User: The target is UPF0235 protein DD381_00290 from Lentisphaerota.

Target sequence: MENEAFLLTEKNGWVTFKCRVQPGSSKNKIAGLYCDSLKITLNAPPVDGKANEELIKFLAKTLDIPKSSVLIISGLTSRNKSIRCNLSKTKFLSMIKLP

Starting nanobody, numbered sequentially along the chain: QVQLVESGGGLVQAGGSLRLSCAASGSISSFNSIGWYRQAPGKERELVAAIDIPDDSPYYADSVKGRFTISRDNAKNTVYLQMNSLKPEDTAVYYCAAYSEEEDDVYWGQGTQVTVSS

Structure prediction before any mutation:
């Protein structure tokens, strides 16, 4: 396969994707793709609770959805996480701006 | 279809303790994560504590770290949340939630009320 596909699946109004998180950055941003994952930098210390809270807040704001609609479904103590968000795949792709 | 049933909620004075239980209808080892969320009146639901099953690693929100302990008993397919040094701001409905990659879904319990009086 020539390009690595960003794995984004949709079920019952929720999308699921992987991300690779880099805390301790100067700003929150979507920094591109990393393998099959969305690379995200966070302006938060590399402490699990603080980084996860900032990730949820950043994604909710970026996608224009409530924070309760952003779930970290795996990788709570890992930089590699799986995320589930309550919005359509079409809206997700329209709101996410890959560099 | 996985079912999660919470129990152990109730009314407690500030400084007190409660232990919540979440009994799963299937093996909790098959989940990717399982844990506890809470929702206070007028607030959004928030993650409180969870176990990443592959890493067997507990996770705690900053607001409960040092006061709450999550654990599991695989033989009983049950996850526990020991809540110590309870504060009025811990008042909420507590929900058990689990993610199954096999089913590609998040399962929620019905919730159990925890009320901490000042």
């Amino acid at each position: 396969m020539e390009n690595e596909a960003f794995l984004l699946t949709e079920k019952n109004g929720w999308v699921t994707f992987k991300c690779r998180v880099q805390p301790g950055s100067s700003k929150n941003k979507i920094a591109g793709l990393y393998c099959d994952s969305l690379k995200i930098t966070l302006n938060a210390p590399p402490v699990d609770g603080k980084a996860n809270e900032e990730l949820i807040k950043f994604l909710a704001k970026t996608l224009d959805i409530p924070k309760s609609s952003v779930l970290i479904i795996s990788g709570l103590t890992s930089r590699n996480k799986s995320i589930r968000c309550n919005l359509s795949k079409t809206k997700f792709l329209s709101m996410i701006k890959l560099p | 279809q996985v079912q999660l049933v919470e129990s152990g909620g109730g009314l407690v004075q500030a400084g007190g303790s409660l232990r919540l239980s979440c009994a799963a209808s299937g093996s909790i080892s098959s989940f990717n994560s399982i844990g506890w969320y809470r929702q206070a009146p007028g607030k959004e639901r928030e993650l409180v504590a969870a176990i990443d099953i592959p890493d067997d690693s507990p996770y705690y929100a900053d607001s409960v770290k040092g006061r709450f302990t999550i654990s599991r008993d695989n033989a009983k397919n049950t996850v526990y949340l020991q809540m110590n040094s309870l504060k009025p701001e811990d008042t909420a409905v507590y929900y058990c939630a689990a993610y199954s990659e096999e089913e590609d879904d998040v399962y929620w319990g019905q919730g159990t009320q925890v009320t901490v009086s000042s």

Reply: All structures and binding outcomes here are computed predictions, not measurements.

User: What does S33L/D52L do to the nanobody?

Reply: It is expected to reduce affinity sharply. In the parent sequence, S33 in CDR1 hydrogen-bonds to the backbone of target I73, and D52 in CDR2 to that of target G75, L76 and T77. Leucine side chains cannot form such bonds, which may be why the mutant has no reliable placement on the target.

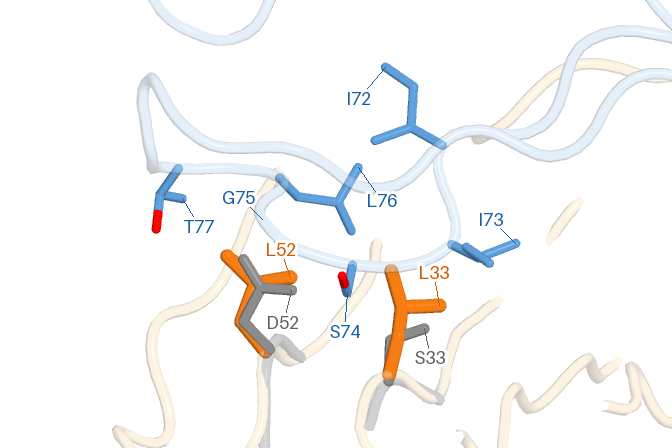
S33L/D52L is overlaid on the parent pose beside target I73 to T77, with old side chains gray, new ones orange and target residues blue. Here and below, any dashes link polar atoms that lie close in one sampled model; a bond that most other predictions lack is treated as absent in the text.

User: What about Y59D/E103K?

Reply: This pair is also expected to reduce affinity greatly. Y59 in CDR2 lies against target D48, G49, N52 and L76, while E103 in CDR3 has a backbone hydrogen bond with target K11. The mutant's pose is uncertain, but repulsion is plausible, with aspartate near target D48 and lysine near target K11.

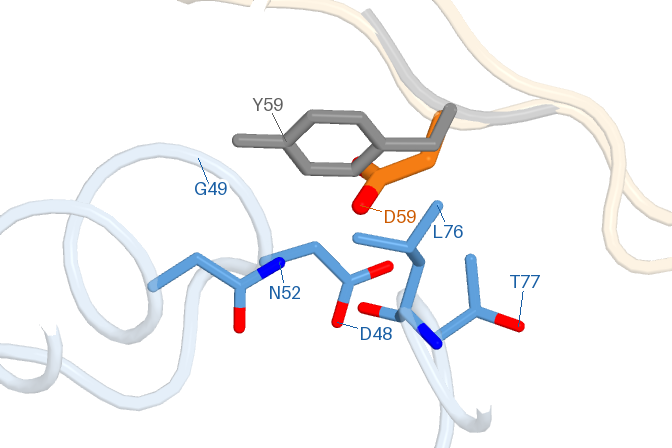
Y59D is overlaid on the parent pose near target D48, G49 and N52.

User: And Y99R/D104N?

Reply: A large loss of affinity is predicted. In CDR3, Y99 rests against target I73, and D104 forms a salt bridge and a backbone hydrogen bond with target R84. The mutations would put a charge beside a hydrophobic residue and neutralize the bridge. No dependable complex emerges to show which matters more.

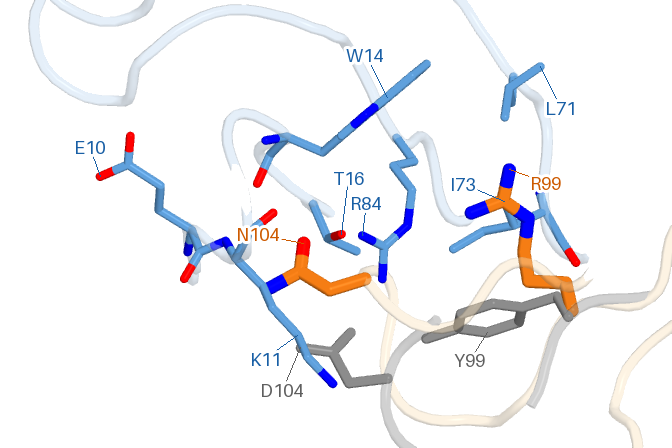
Y99R/D104N is overlaid on the parent pose near target K11, I73 and R84.

User: How does A50S/Y59H fare?

Reply: It is expected to reduce affinity substantially. A50 in CDR2 only grazes target L76, which binder Y59 also contacts. Both replacements make that leucine's surroundings more polar, a possible cost, though the mutant cannot be placed well enough to tell.

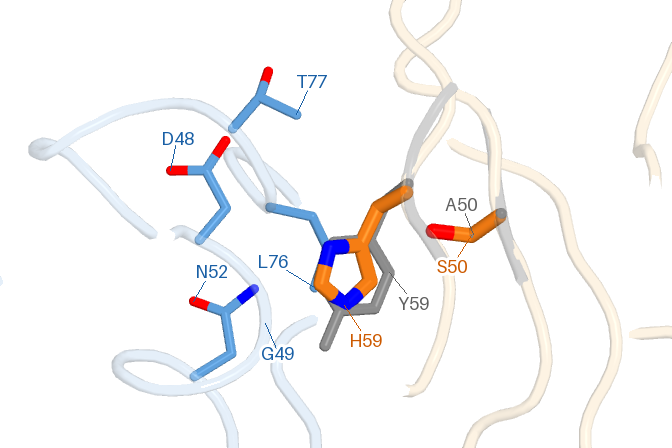
A50S/Y59H is shown with target D48, N52 and L76.

User: What happens with Y59R/D104Y?

Reply: Predicted affinity falls steeply, and the binding orientation is unresolved. Arginine replaces the ring beside target D48 and L76, while tyrosine cannot reproduce the salt bridge to target R84. Any attraction between the new arginine and target D48 appears insufficient to compensate.

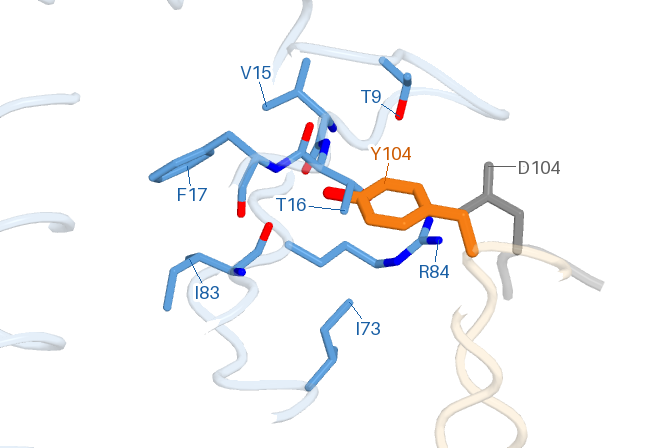
D104Y is overlaid on the parent pose near target T16, I73 and R84.

User: What about S57L/P58Y/Y59D?

Reply: Together these are expected to reduce affinity greatly. Binder S57 and P58 lie at the fringe of target T77. Removing proline may loosen CDR2, and D59 again brings an acid toward target D48, but without a trustworthy pose both ideas remain inferences.

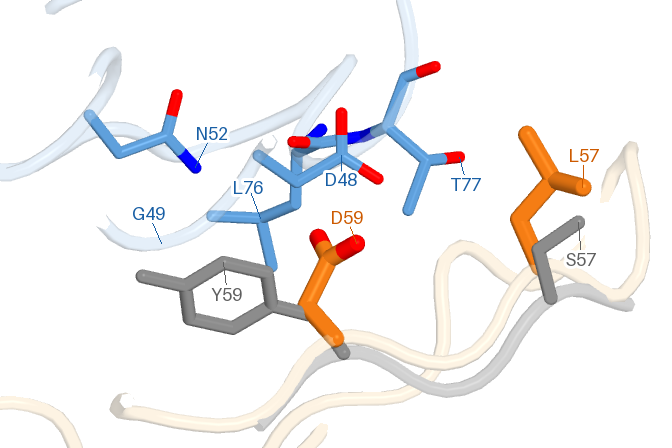
S57L and Y59D are overlaid on the parent pose near target D48, L76 and T77.

User: And S33T/S57R?

Reply: This mutant is expected to enhance affinity and becomes the parent sequence. T33 keeps the hydrogen bond to the backbone of target I73 and adds contact with target S74, consistent with threonine retaining a hydroxyl while supplying a methyl group. R57, like serine, only brushes target T77. Binder D52 meanwhile loses its bond to target G75 and its packing against G75 and L76. Neither mutation can take the credit alone.

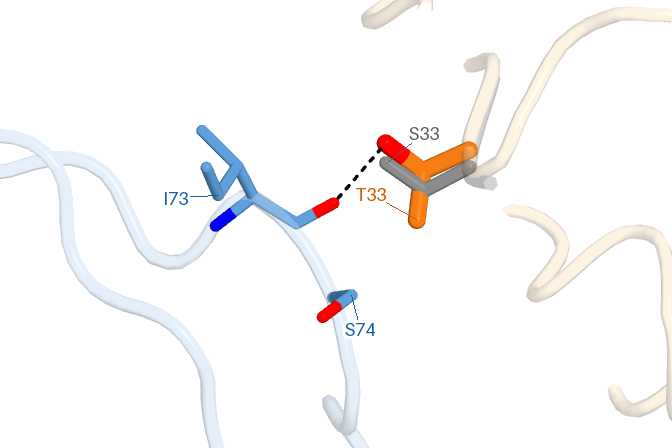
S33T is shown with target I73 and S74.

User: What does R57Y/Y59S do to that parent sequence?

Reply: It is expected to reduce affinity sharply. A rigid ring replaces the flexible arginine near target T77, and serine removes the ring that spans target D48, G49, N52, L76 and T77. The complex is too uncertain to separate these effects.

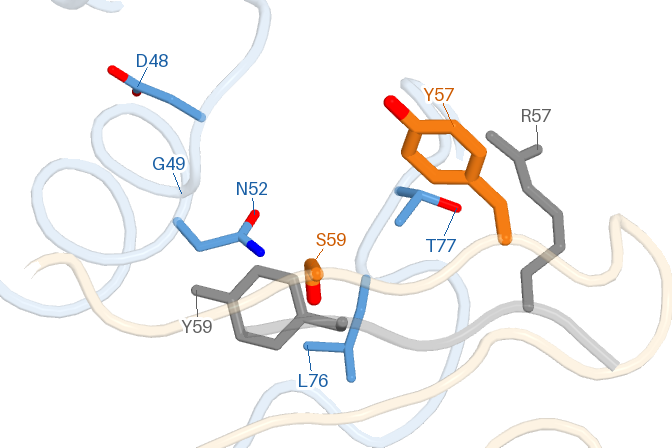
R57Y/Y59S is shown with target N52, L76 and T77.

User: How about D104T/D105A?

Reply: Much weaker binding is predicted, with no settled pose. Binder D104 pairs with target R84, and D105 sits loosely beside target K11 and R84. Removing both acids probably leaves CDR3 poorly matched to this positive patch.

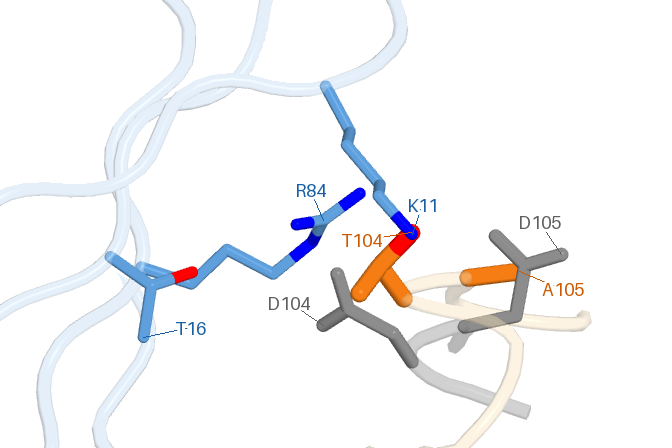
D104T/D105A is shown with target K11, T16 and R84.

User: And R57I/D104S?

Reply: This is expected to reduce affinity greatly too. S104 keeps a backbone hydrogen bond with target R84 but loses the salt bridge and its contacts with target K11, and binder E44 loses contact with target P66. In return, I57 meets target T77, binder V106 meets target R84, and D52 regains its bond to target G75. Those gains seem unable to replace the charge pairing, although losing R57 may also matter.

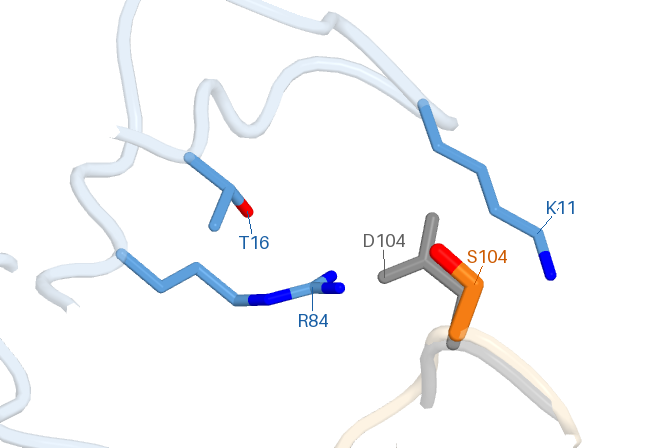
D104S is shown with target K11, T16 and R84.

User: What comes of E103K/D104A/D105Y?

Reply: Modelled affinity drops far below that of the parent sequence. The mutant strips three acids from the loop facing target K11 and R84 and adds a lysine. It finds no convincing pose, plausibly because attraction turns into repulsion.

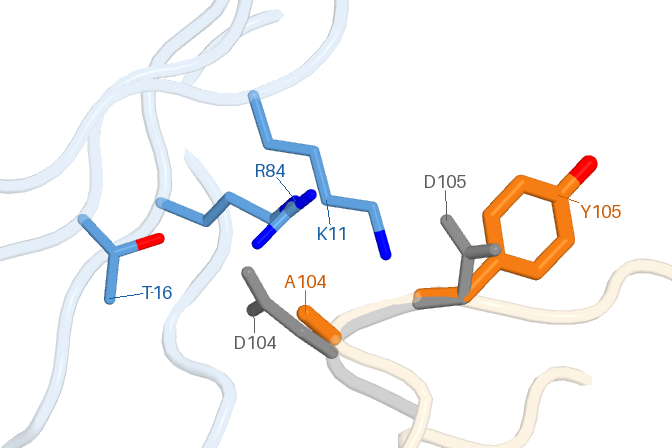
D104A and D105Y are overlaid on the parent pose near target K11 and R84.

User: What about D52L/P58W?

Reply: The pair is expected to reduce affinity markedly. Leucine gives up the polar side chain of D52, which here hydrogen-bonds to the backbone of target L76, and tryptophan adds bulk where proline just reaches target T77. Either could explain why the mutant lacks a reliable placement.

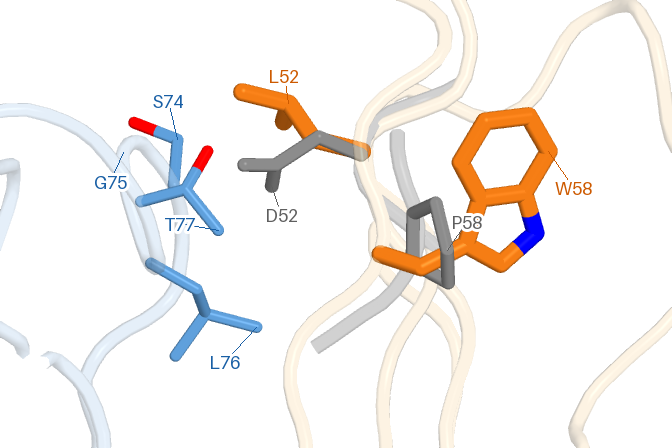
D52L/P58W is overlaid on the parent pose near target G75, L76 and T77.

User: And N32K/D55E/Y59S?

Reply: These mutations are expected to enhance affinity, and all are carried forward. N32 in CDR1 only skims target I73, whereas K32 lies against target S74. S59 trades the tyrosine's broad contact for a hydrogen bond to target N52, and position 55 has no steady contact before or after. Binder T33 gains packing with target L76, and D52 with target G75 and L76, while binder L47 and D104 lose theirs with target L76 and K11, respectively. Since Y59S also appears in the unfavorable R57Y/Y59S, the ring seems dispensable only in suitable company.

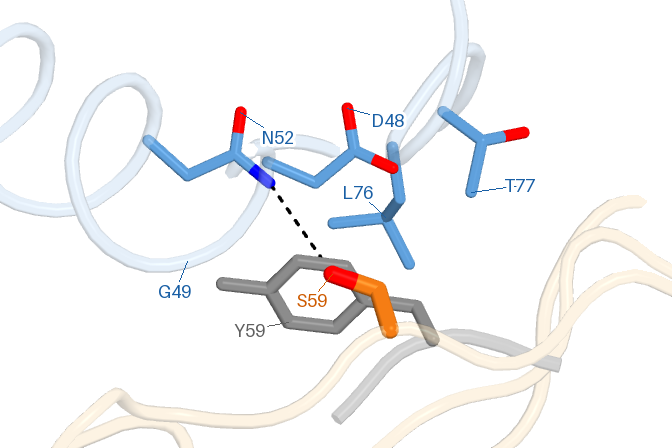
Y59S is shown with target D48, N52 and L76.

User: How does T33A/P58V/S59T compare?

Reply: It is expected to reduce affinity severely, leaving the pose undefined. Alanine removes the hydroxyl and methyl of T33, which engages target I73 and L76. Valine releases the proline's constraint near target T77, and threonine adds a branch where S59 bonds to target N52. Any of these could contribute.

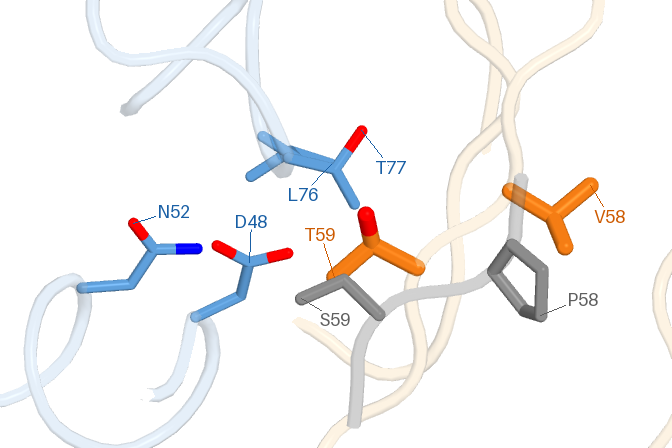
P58V and S59T are shown with target N52, L76 and T77.

User: What about D52V/D105E?

Reply: A large decline in affinity is predicted, again without a dependable pose. Binder D52 hydrogen-bonds to the backbone of target L76 and T77 and to the T77 side chain, which valine's side chain cannot do. E105 keeps the charge that pairs D105 with target K11, so D52V is the likelier cause, though it is not isolated.

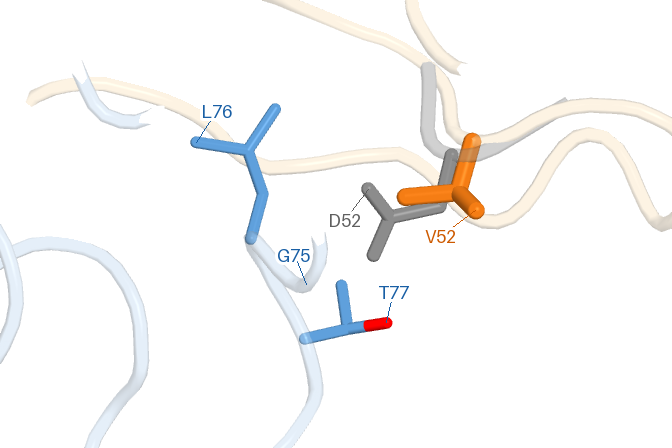
D52V is overlaid on the parent pose near target G75, L76 and T77.

User: And K32M/E101K?

Reply: This is expected to enhance affinity, so it becomes the parent sequence. M32 contacts target S74 as lysine does, but without a charge, and position 101 in CDR3 makes no steady contact in either form. Binder D52 gains packing with target T77 and loses it with G75, while S59 loses its bond to target N52. These contacts do not clearly explain the gain.

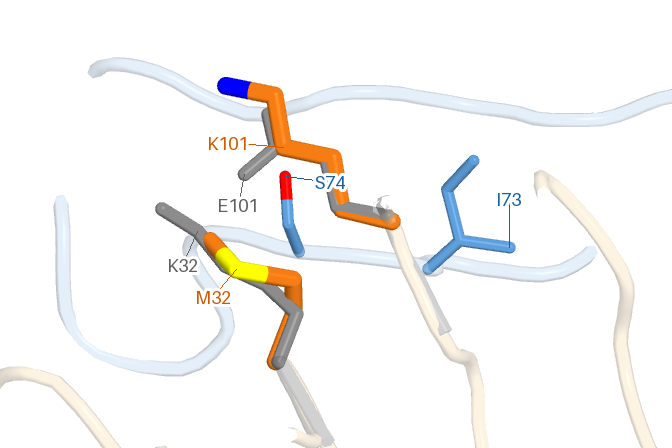
K32M/E101K is shown with target I73 and S74.

User: What does E55D/S59T/V106T do?

Reply: It is expected to reduce affinity greatly and is not kept. E55 lightly touches target T77, S59 sits loosely near target N52 and its surroundings, and V106 in CDR3 rests against target L71. A hydroxyl at 106 may suit that leucine poorly, or branching at 59 may disturb CDR2, but the pose is too uncertain to decide.

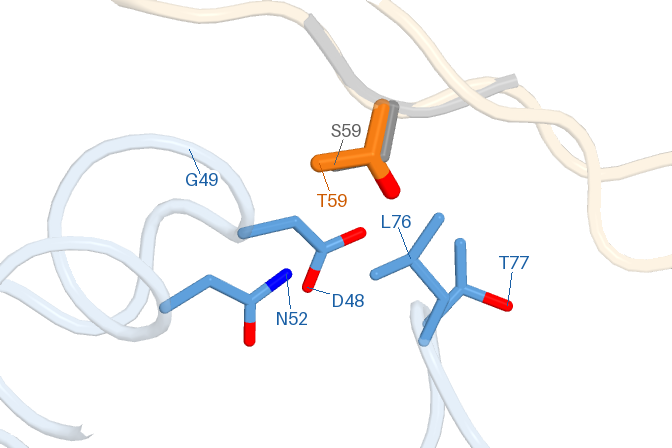
S59T is overlaid on the parent pose near target D48, N52 and L76.

User: Which design is best overall?

Reply: It is N32M/S33T/D55E/S57R/Y59S/E101K, which has a confidently modelled interface and is predicted to bind far better than the starting nanobody.

Final sequence: QVQLVESGGGLVQAGGSLRLSCAASGSISSFMTIGWYRQAPGKERELVAAIDIPEDRPSYADSVKGRFTISRDNAKNTVYLQMNSLKPEDTAVYYCAAYSKEEDDVYWGQGTQVTVSS

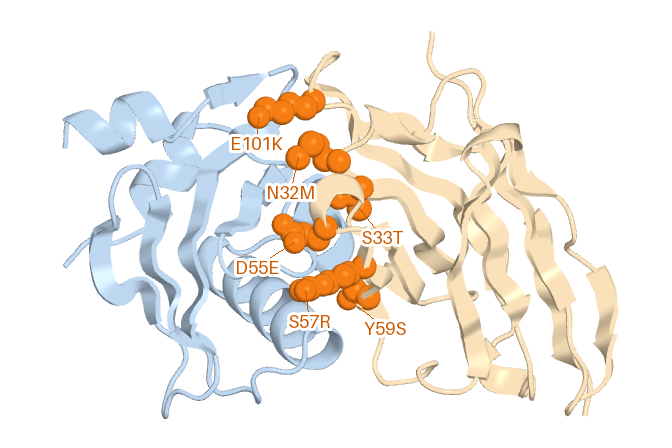
The final complex is shown with the target pale blue, the binder pale orange and side chains that differ from the start as orange spheres.

User: What does this target want from a binder?

Reply: The predictions favor small hydrogen-bonding side chains along the target backbone from I73 to T77, supplied by binder T33 and D52, with M32 and R57 alongside against target S74 and T77. They also favor acids at binder positions 103 to 105, where D104 pairs with target R84 and D105 with target K11.

Aromatic and hydrophobic residues cover the target's strand, with binder Y37, V106 and W108 on target L71 and Y99 on target I73. The binder's framework E44 reaches target P66 to S68, and D62 reaches target K50 and E53, although no mutant tests these framework positions.

The predictions argue against hydrophobic replacements at binder 33 or 52 and against removing the acid at 104. Position 59 accommodates tyrosine or, in some settings, serine, while every mutant with aspartate, histidine, arginine or threonine there fares poorly. Because the mutations all come in combinations, each of these preferences is an inference.